Side-chain replacements in a minibinder against an Xcc1710-like protein

The target was an Xcc1710-like domain-containing protein from Pseudomonadota.

Target sequence: MKLHLDSTAGQYAFTSYGDGYVLVNGQRHERNLLVLPDRLQPDWLIGGFEDLTGAHFEALLQFAPDLVLLGTGSRLRFPQPGLYAGLMTRGIGVEIMDLGAACRTFNFLSAEGRRVAAALII

Starting binder sequence: GPKIEVEIFMEEEIISKSGNPMTIYALDVSIDDREFLAVVKVEYVLDEDGNPYEDNAEMNHGIELTEDELEDVMDAIGEFLEAQ

Here is the predicted structure of the unmutated complex.
Amino acid sequence: MKLHLDSTAGQYAFTSYGDGYVLVNGQRHERNLLVLPDRLQPDWLIGGFEDLTGAHFEALLQFAPDLVLLGTGSRLRFPQPGLYAGLMTRGIGVEIMDLGAACRTFNFLSAEGRRVAAALII
Amino acid sequence: GPKIEVEIFMEEEIISKSGNPMTIYALDVSIDDREFLAVVKVEYVLDEDGNPYEDNAEMNHGIELTEDELEDVMDAIGEFLEAQ
């Protein structure tokens, strides 16, 4: 099978990830990060998983995502569902996964043409 | 040559915008000790008898590779996907 490079430039994609960082379009990020296909916002959350509030999830509405992937870092952790219930009542799904799964799933769904938001705890 | 390993994280069959069968692969790839993510879209164009007469496989990776490294990675991924 002969591969060719995809020419759909101008969108964000995760290049790699590791302990305490992600690469987005080759650029290293070591702080919590929100990524959409057309938008990158550092510090969407200050602190760690234990600092999540309903307001953090409500703020994601301004970006009009179809789906939110919450990347909880090096291990899978589940916030109380009440924190993101406001997204679900508006028809926006929330999927909880570790950092690596969030990066890979974002790339996949974005390539499929969906407006996915990866809300990462790094 | 470099040691290249490929693993499928996720795969889905869809219909392309052109109406052709398409498979999207999300891959974990390593070249020597460097790990990176790749997405490959494989579109199959069918003839009048329903046989593929063309495949169009496109890759996005986002990592900086030399021209030789990229060629080796693309060849390895292509061979890996043909074996599936």

None of these binders was made or assayed, and all structures and binding effects are predictions.

The first mutant carried Leu37Val, in the binder's third strand, and predicted affinity fell. Leu37 had rested against target residues Phe14, Thr15, Tyr17, Cys103 and Arg104, with a backbone hydrogen bond to Thr15. The mutant could not be placed reliably on the target, perhaps because valine was too short to fill this site.

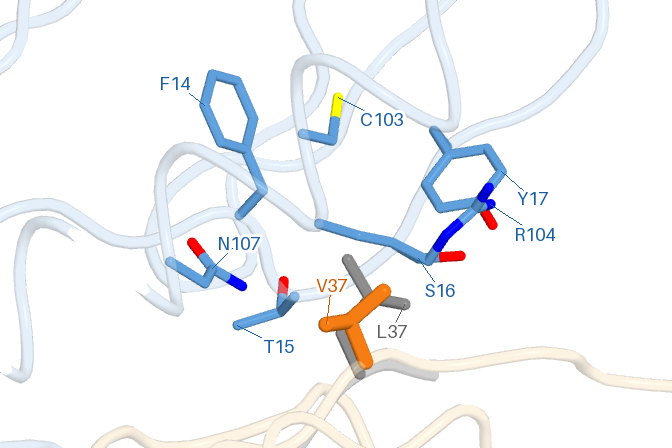
Leu37Val, with the old side chain in gray, the new one in orange and target residues including Phe14, Tyr17 and Cys103 in blue. Here and below, any dashes link polar atoms that lie close in one sampled model; some don't hold up in repeat predictions, and the text doesn't count them.

With Leu37Ile, computed binding also went down. Isoleucine kept the backbone bond and still reached the target's Tyr17, Cys103 and Arg104, but no longer packed against Phe14 or Thr15. The two side chains are the same size, so branching next to the backbone probably fitted less well. Leu37 stayed.

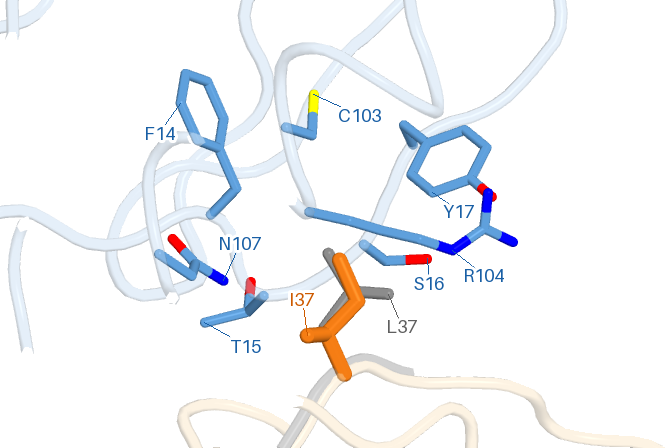
Leu37Ile with target residues Phe14, Thr15, Tyr17, Cys103 and Arg104.

Asn60Leu, in the loop after the binder's fourth strand, raised predicted affinity. Asparagine had only grazed the target's Asp6, whereas leucine lay against it. Leucine cannot pair with a charge, so the benefit presumably came from covering more surface. This mutant became the parent sequence.

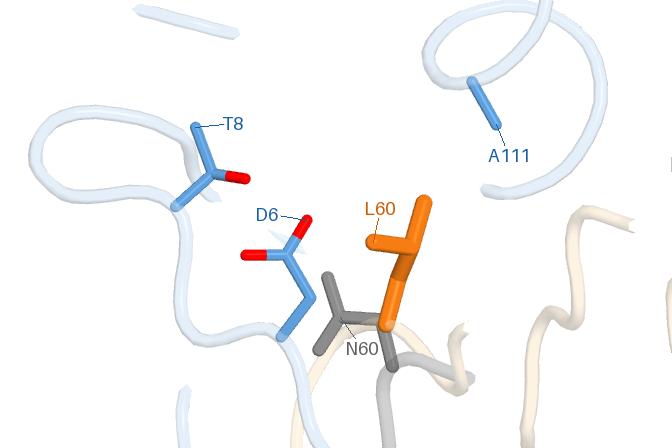
Asn60Leu beside target residues Asp6, Thr8 and Ala111.

In the same loop, the predicted effect of His61Gly was positive. The histidine's contact with target Ala13 disappeared and glycine only brushed target Leu5, but the binder's Ile63 came to rest on target Asn25. A more flexible backbone may have let the loop settle better. The replacement was carried forward.

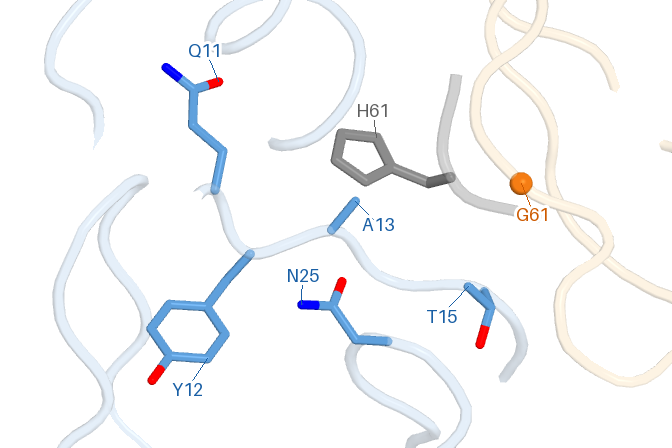
His61Gly near target residues Ala13, Thr15 and Asn25.

Computed binding went down sharply with Glu12Tyr, in the binder's first strand. Glutamate had leaned on the target's Phe108, close to the like charge of Glu112. Tyrosine removed that apparent repulsion and touched both residues, so the contacts did not explain the loss. The parent sequence kept Glu12.

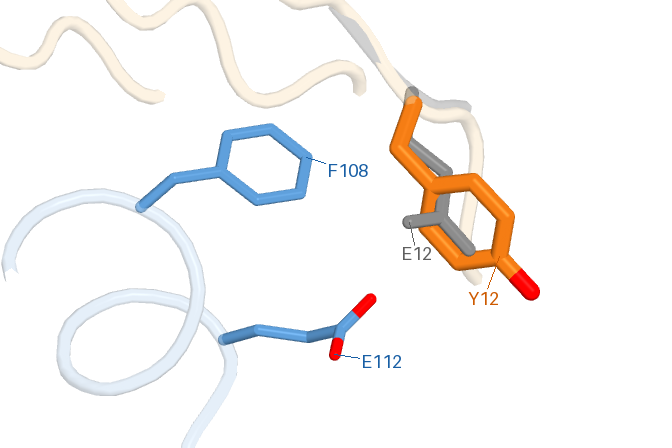
Glu12Tyr with target residues Phe108 and Glu112.

Val39Asp, in the third strand, brought a large fall in predicted affinity and was dropped. Valine had sat against Asn107 on a target helix, and no dependable bound structure emerged for the mutant. Burying a charge there would likely be costly, and aspartate also suits strands poorly.

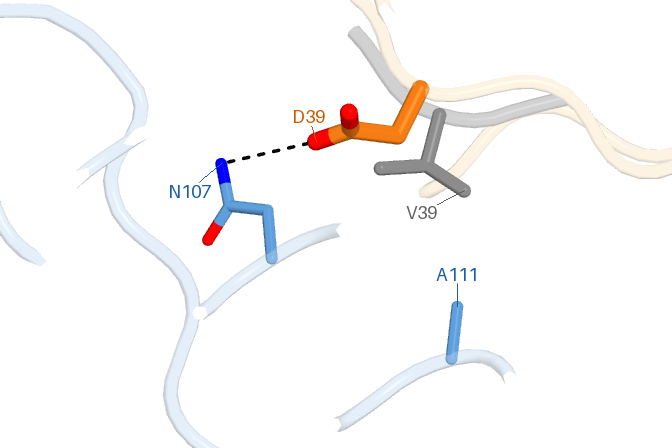
Val39Asp next to target residues Asn107 and Ala111.

For Ala57Ser, in the fourth strand, the predicted effect was negative. Like alanine, serine touched the target's Met1 and Leu3 and paired its backbone with His4. Elsewhere, binder Gly78 lost its backbone hydrogen bond to target Met1. A hydroxyl may have been unwelcome among these nonpolar side chains, and alanine was retained.

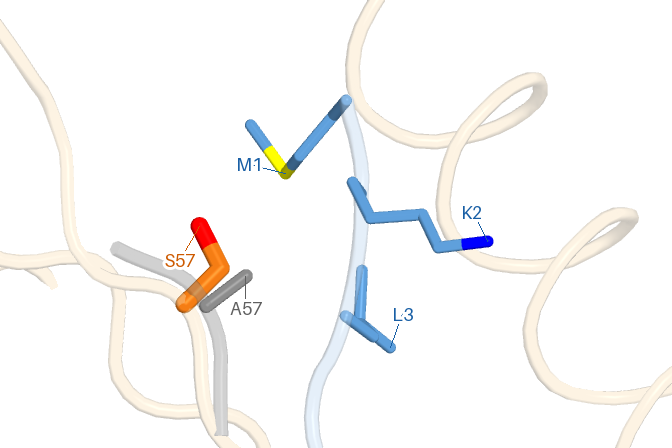
Ala57Ser with target residues Met1, Lys2 and Leu3.

Phe9Glu, in the first strand, lowered predicted affinity and was not kept. Both side chains lay against the target's Arg104, where an acid might seem a natural partner. Binder Met10 gained contact with target Arg104 and Thr105, while binder Asp28 and Leu37 stopped packing against that arginine. These mixed changes gave no clear cause.

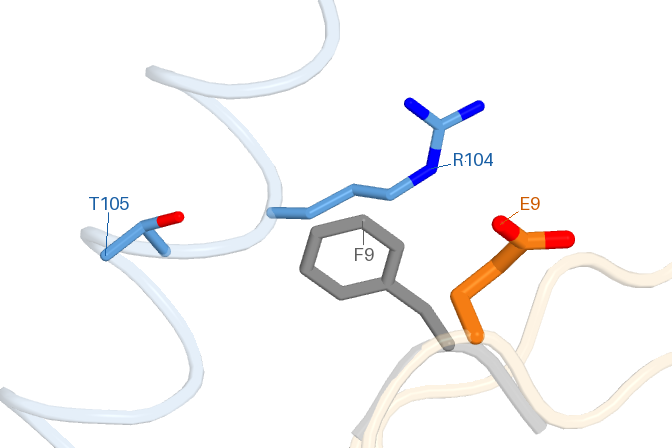
Phe9Glu beside target residues Arg104 and Thr105.

The Met59Gln mutant's computed binding went down. Methionine had covered the target's Leu3 while its backbone bonded to His4 and Asp6. Glutamine made only glancing contact with the latter two, and binder Ala57, Ile63 and Leu70 came away from target Leu3, Asn25 and Leu5, respectively. A nonpolar anchor seemed to hold the fourth strand in place, and Met59 stayed.

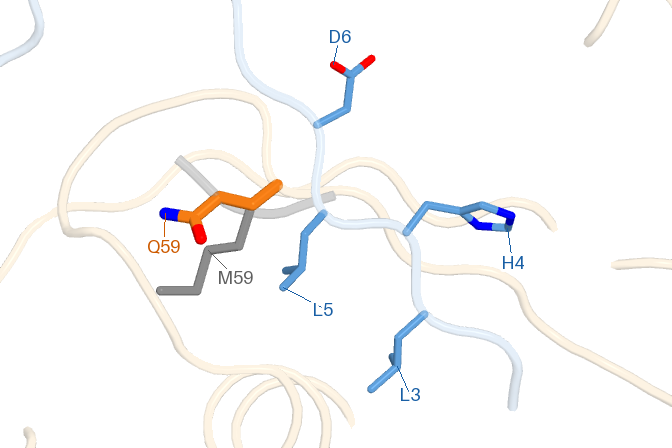
Met59Gln along target residues Leu3, His4, Leu5 and Asp6.

Predicted affinity rose with Glu58Leu, in the same strand. Glutamate had been close to the target's negatively charged Asp6. Leucine instead nestled against target Leu3 and Leu5 and made the backbone bonds to His4 and Asp6 previously supplied by binder Met59, suggesting a shift in strand pairing. Binder Ile14, Asp55 and Asn56 picked up target Glu112, His4 and Met1, respectively, although binder Ile24, Glu35 and Leu37 gave up some contact. Relief of repulsion and better nonpolar burial may both have helped. Leu58 joined the parent sequence.

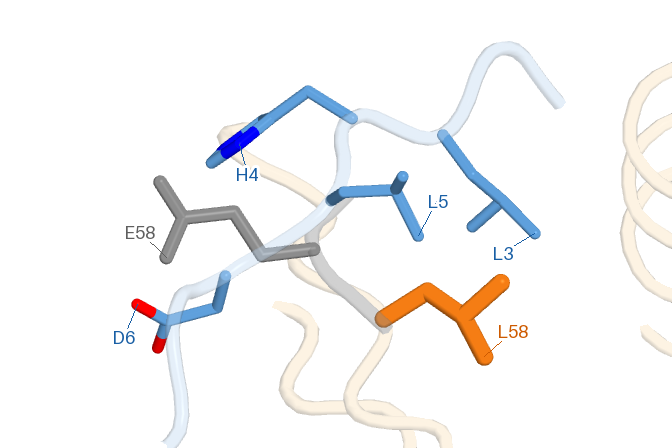
Glu58Leu along target residues Leu3, His4, Leu5 and Asp6.

Met10Phe, in the first strand, left computed binding essentially unchanged. Either side chain rested on the target's Phe108, and the aromatic ring found no new partner. The parent sequence kept methionine.

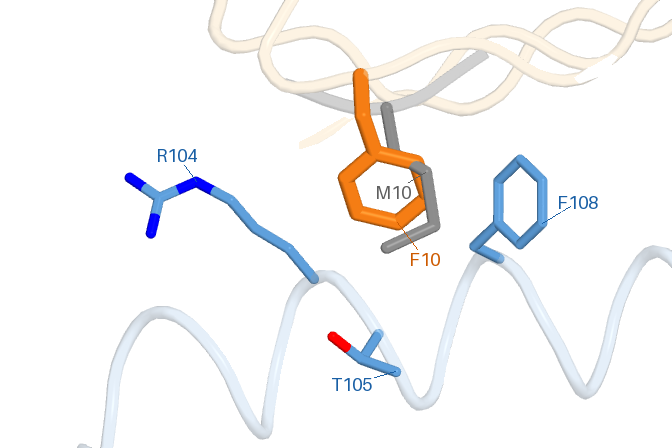
Met10Phe with target residues Arg104, Thr105 and Phe108.

The loop replacement Gly62Ala had a negative predicted effect. Glycine had skimmed the target's Thr15, Asn25 and Gly26, and alanine pressed more closely on Asn25. The binder's third strand regained some contacts, but Ile14 parted from target Glu112, Leu37 left target Cys103, and Asp55 lost its hydrogen bond to target His4. Even a methyl group may have shifted how the binder sat, and glycine was retained.

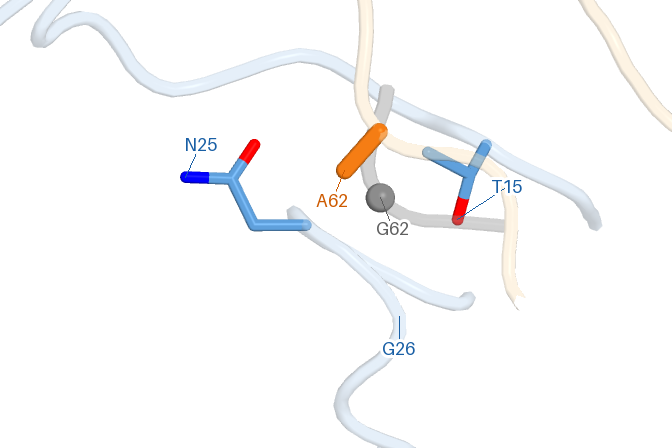
Gly62Ala near target residues Thr15, Asn25 and Gly26.

Glu12Tyr was tried again, now alongside Leu58, and predicted affinity fell. Tyrosine kept the contact with target Phe108, and binder Phe36 newly reached target Thr15. Nothing in these contacts accounted for the decline, and the mutant was set aside.

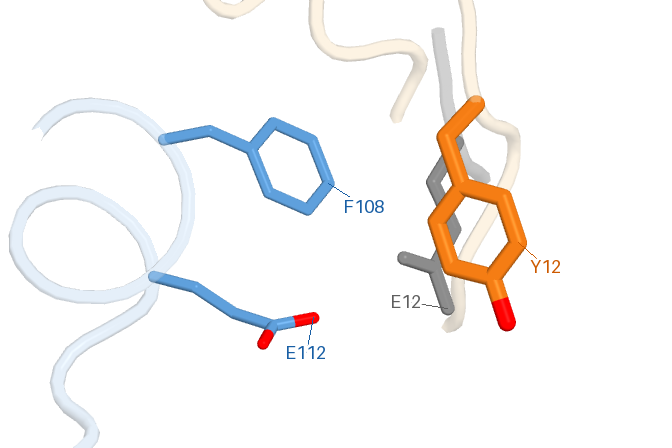
Glu12Tyr beside target residues Phe108 and Glu112.

With Gly61Ile, computed binding went down steeply. In the parent sequence, Gly61 by now formed a backbone hydrogen bond with the target's Thr15, whereas the mutant had no trustworthy placement. Glycine had outperformed both histidine and isoleucine, which suggested that this loop needed flexibility or had little room. It stayed.

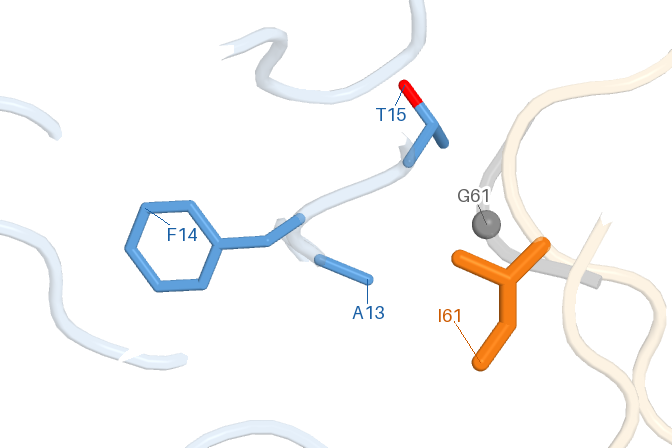
Gly61Ile with target residues Ala13, Phe14 and Thr15.

Phe9Gln sent computed binding up and entered the parent sequence. Phenylalanine had touched the target's Ala101 and Arg104, and glutamine kept only the arginine. Binder Met10 gained target Arg104 and Thr105, and Leu37 regained target Thr15, though Asp28 packed less against Arg104. A slimmer side chain may have let its neighbors settle. However, glutamate had moved Met10 similarly without benefit, so glutamine's neutrality or the changed parent sequence probably mattered too.

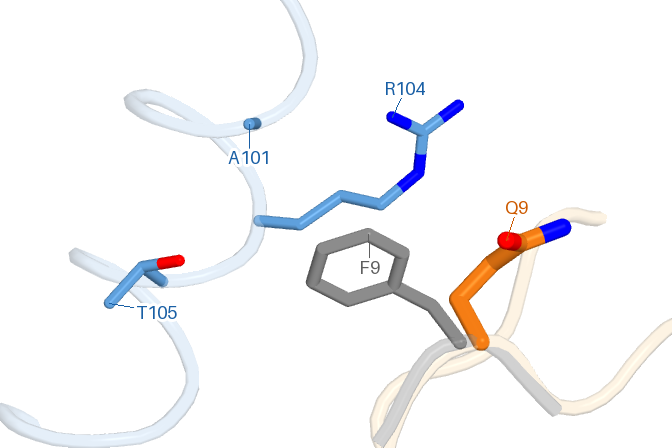
Phe9Gln next to target residues Ala101, Arg104 and Thr105.

The predicted effect of Ile63Glu was negative. Isoleucine had by this stage lain against the target's Thr15, while glutamate hardly reached Asn25 and Gly26. Binder Glu35 recovered a hydrogen bond to target Ser16, but Gly61 lost its bond to Thr15, and binder Met59 and Leu60 left target Ala111 and Leu5. The charge probably unseated the loop, and Ile63 was kept.

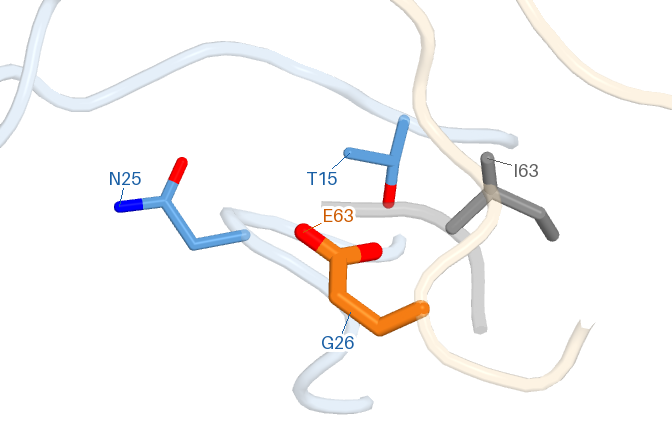
Ile63Glu near target residues Thr15, Asn25 and Gly26.

When Glu12Tyr was made in the parent sequence containing Gln9, predicted affinity fell by a wide margin. Tyrosine still met the target's Phe108, while binder Met10 lost target Thr105 and binder Ala57 lost target Asp6. These modest changes did not readily explain so large a drop. Glutamate remained.

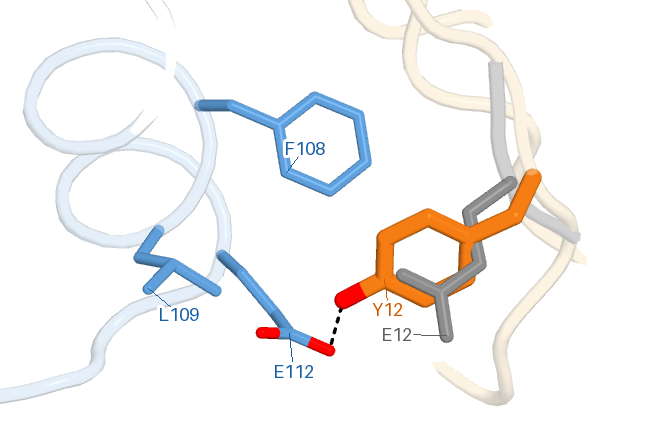
Glu12Tyr with target residues Phe108, Leu109 and Glu112.

The best design combined Phe9Gln, Glu58Leu, Asn60Leu and His61Gly. Its predicted affinity was far above that of the starting binder, and its interface was modelled with confidence.

Final binder sequence: GPKIEVEIQMEEEIISKSGNPMTIYALDVSIDDREFLAVVKVEYVLDEDGNPYEDNALMLGGIELTEDELEDVMDAIGEFLEAQ

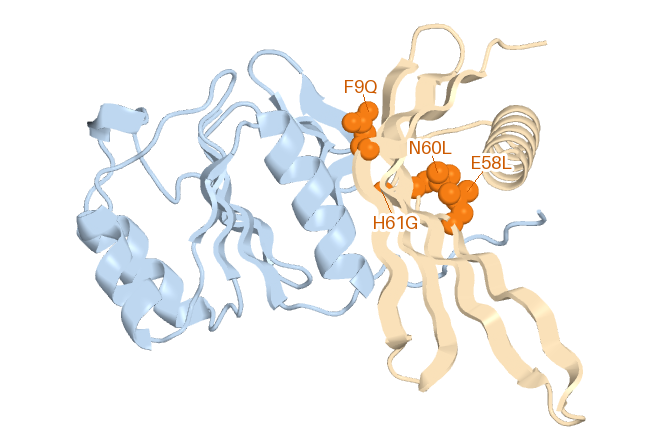
The whole final complex, with the target in pale blue, the binder in pale orange and the side chains that differ from the start as orange spheres.

Overall, the predictions favored a binder that paired a strand with the target's N-terminal segment and covered its nonpolar side chains. Binder Asn56 and Leu58 supplied the backbone pairing with target His4 and Asp6. Leu58, Leu60 and the binder's helix residues Leu70, Met74, Ile77 and Leu81 together shielded target Met1, Leu3 and Leu5. Around target Thr15, the preferred binder residues were leucine at 37, glycines at 61 and 62, and a nonpolar isoleucine at 63.

Against the target helix running through Arg104 and Phe108, the predictions favored neutral glutamine at binder position 9, methionine or phenylalanine at 10, glutamate at 12 and valine at 39, with Asp28 forming a salt bridge to Arg104. They disfavored acids at binder positions 9, 39, 58 and 63, polar replacements at 57 and 59, valine or isoleucine at 37, and added bulk at the loop glycines. Tyrosine at 12 lowered predicted affinity in every background tried, even though it removed a like-charge pairing.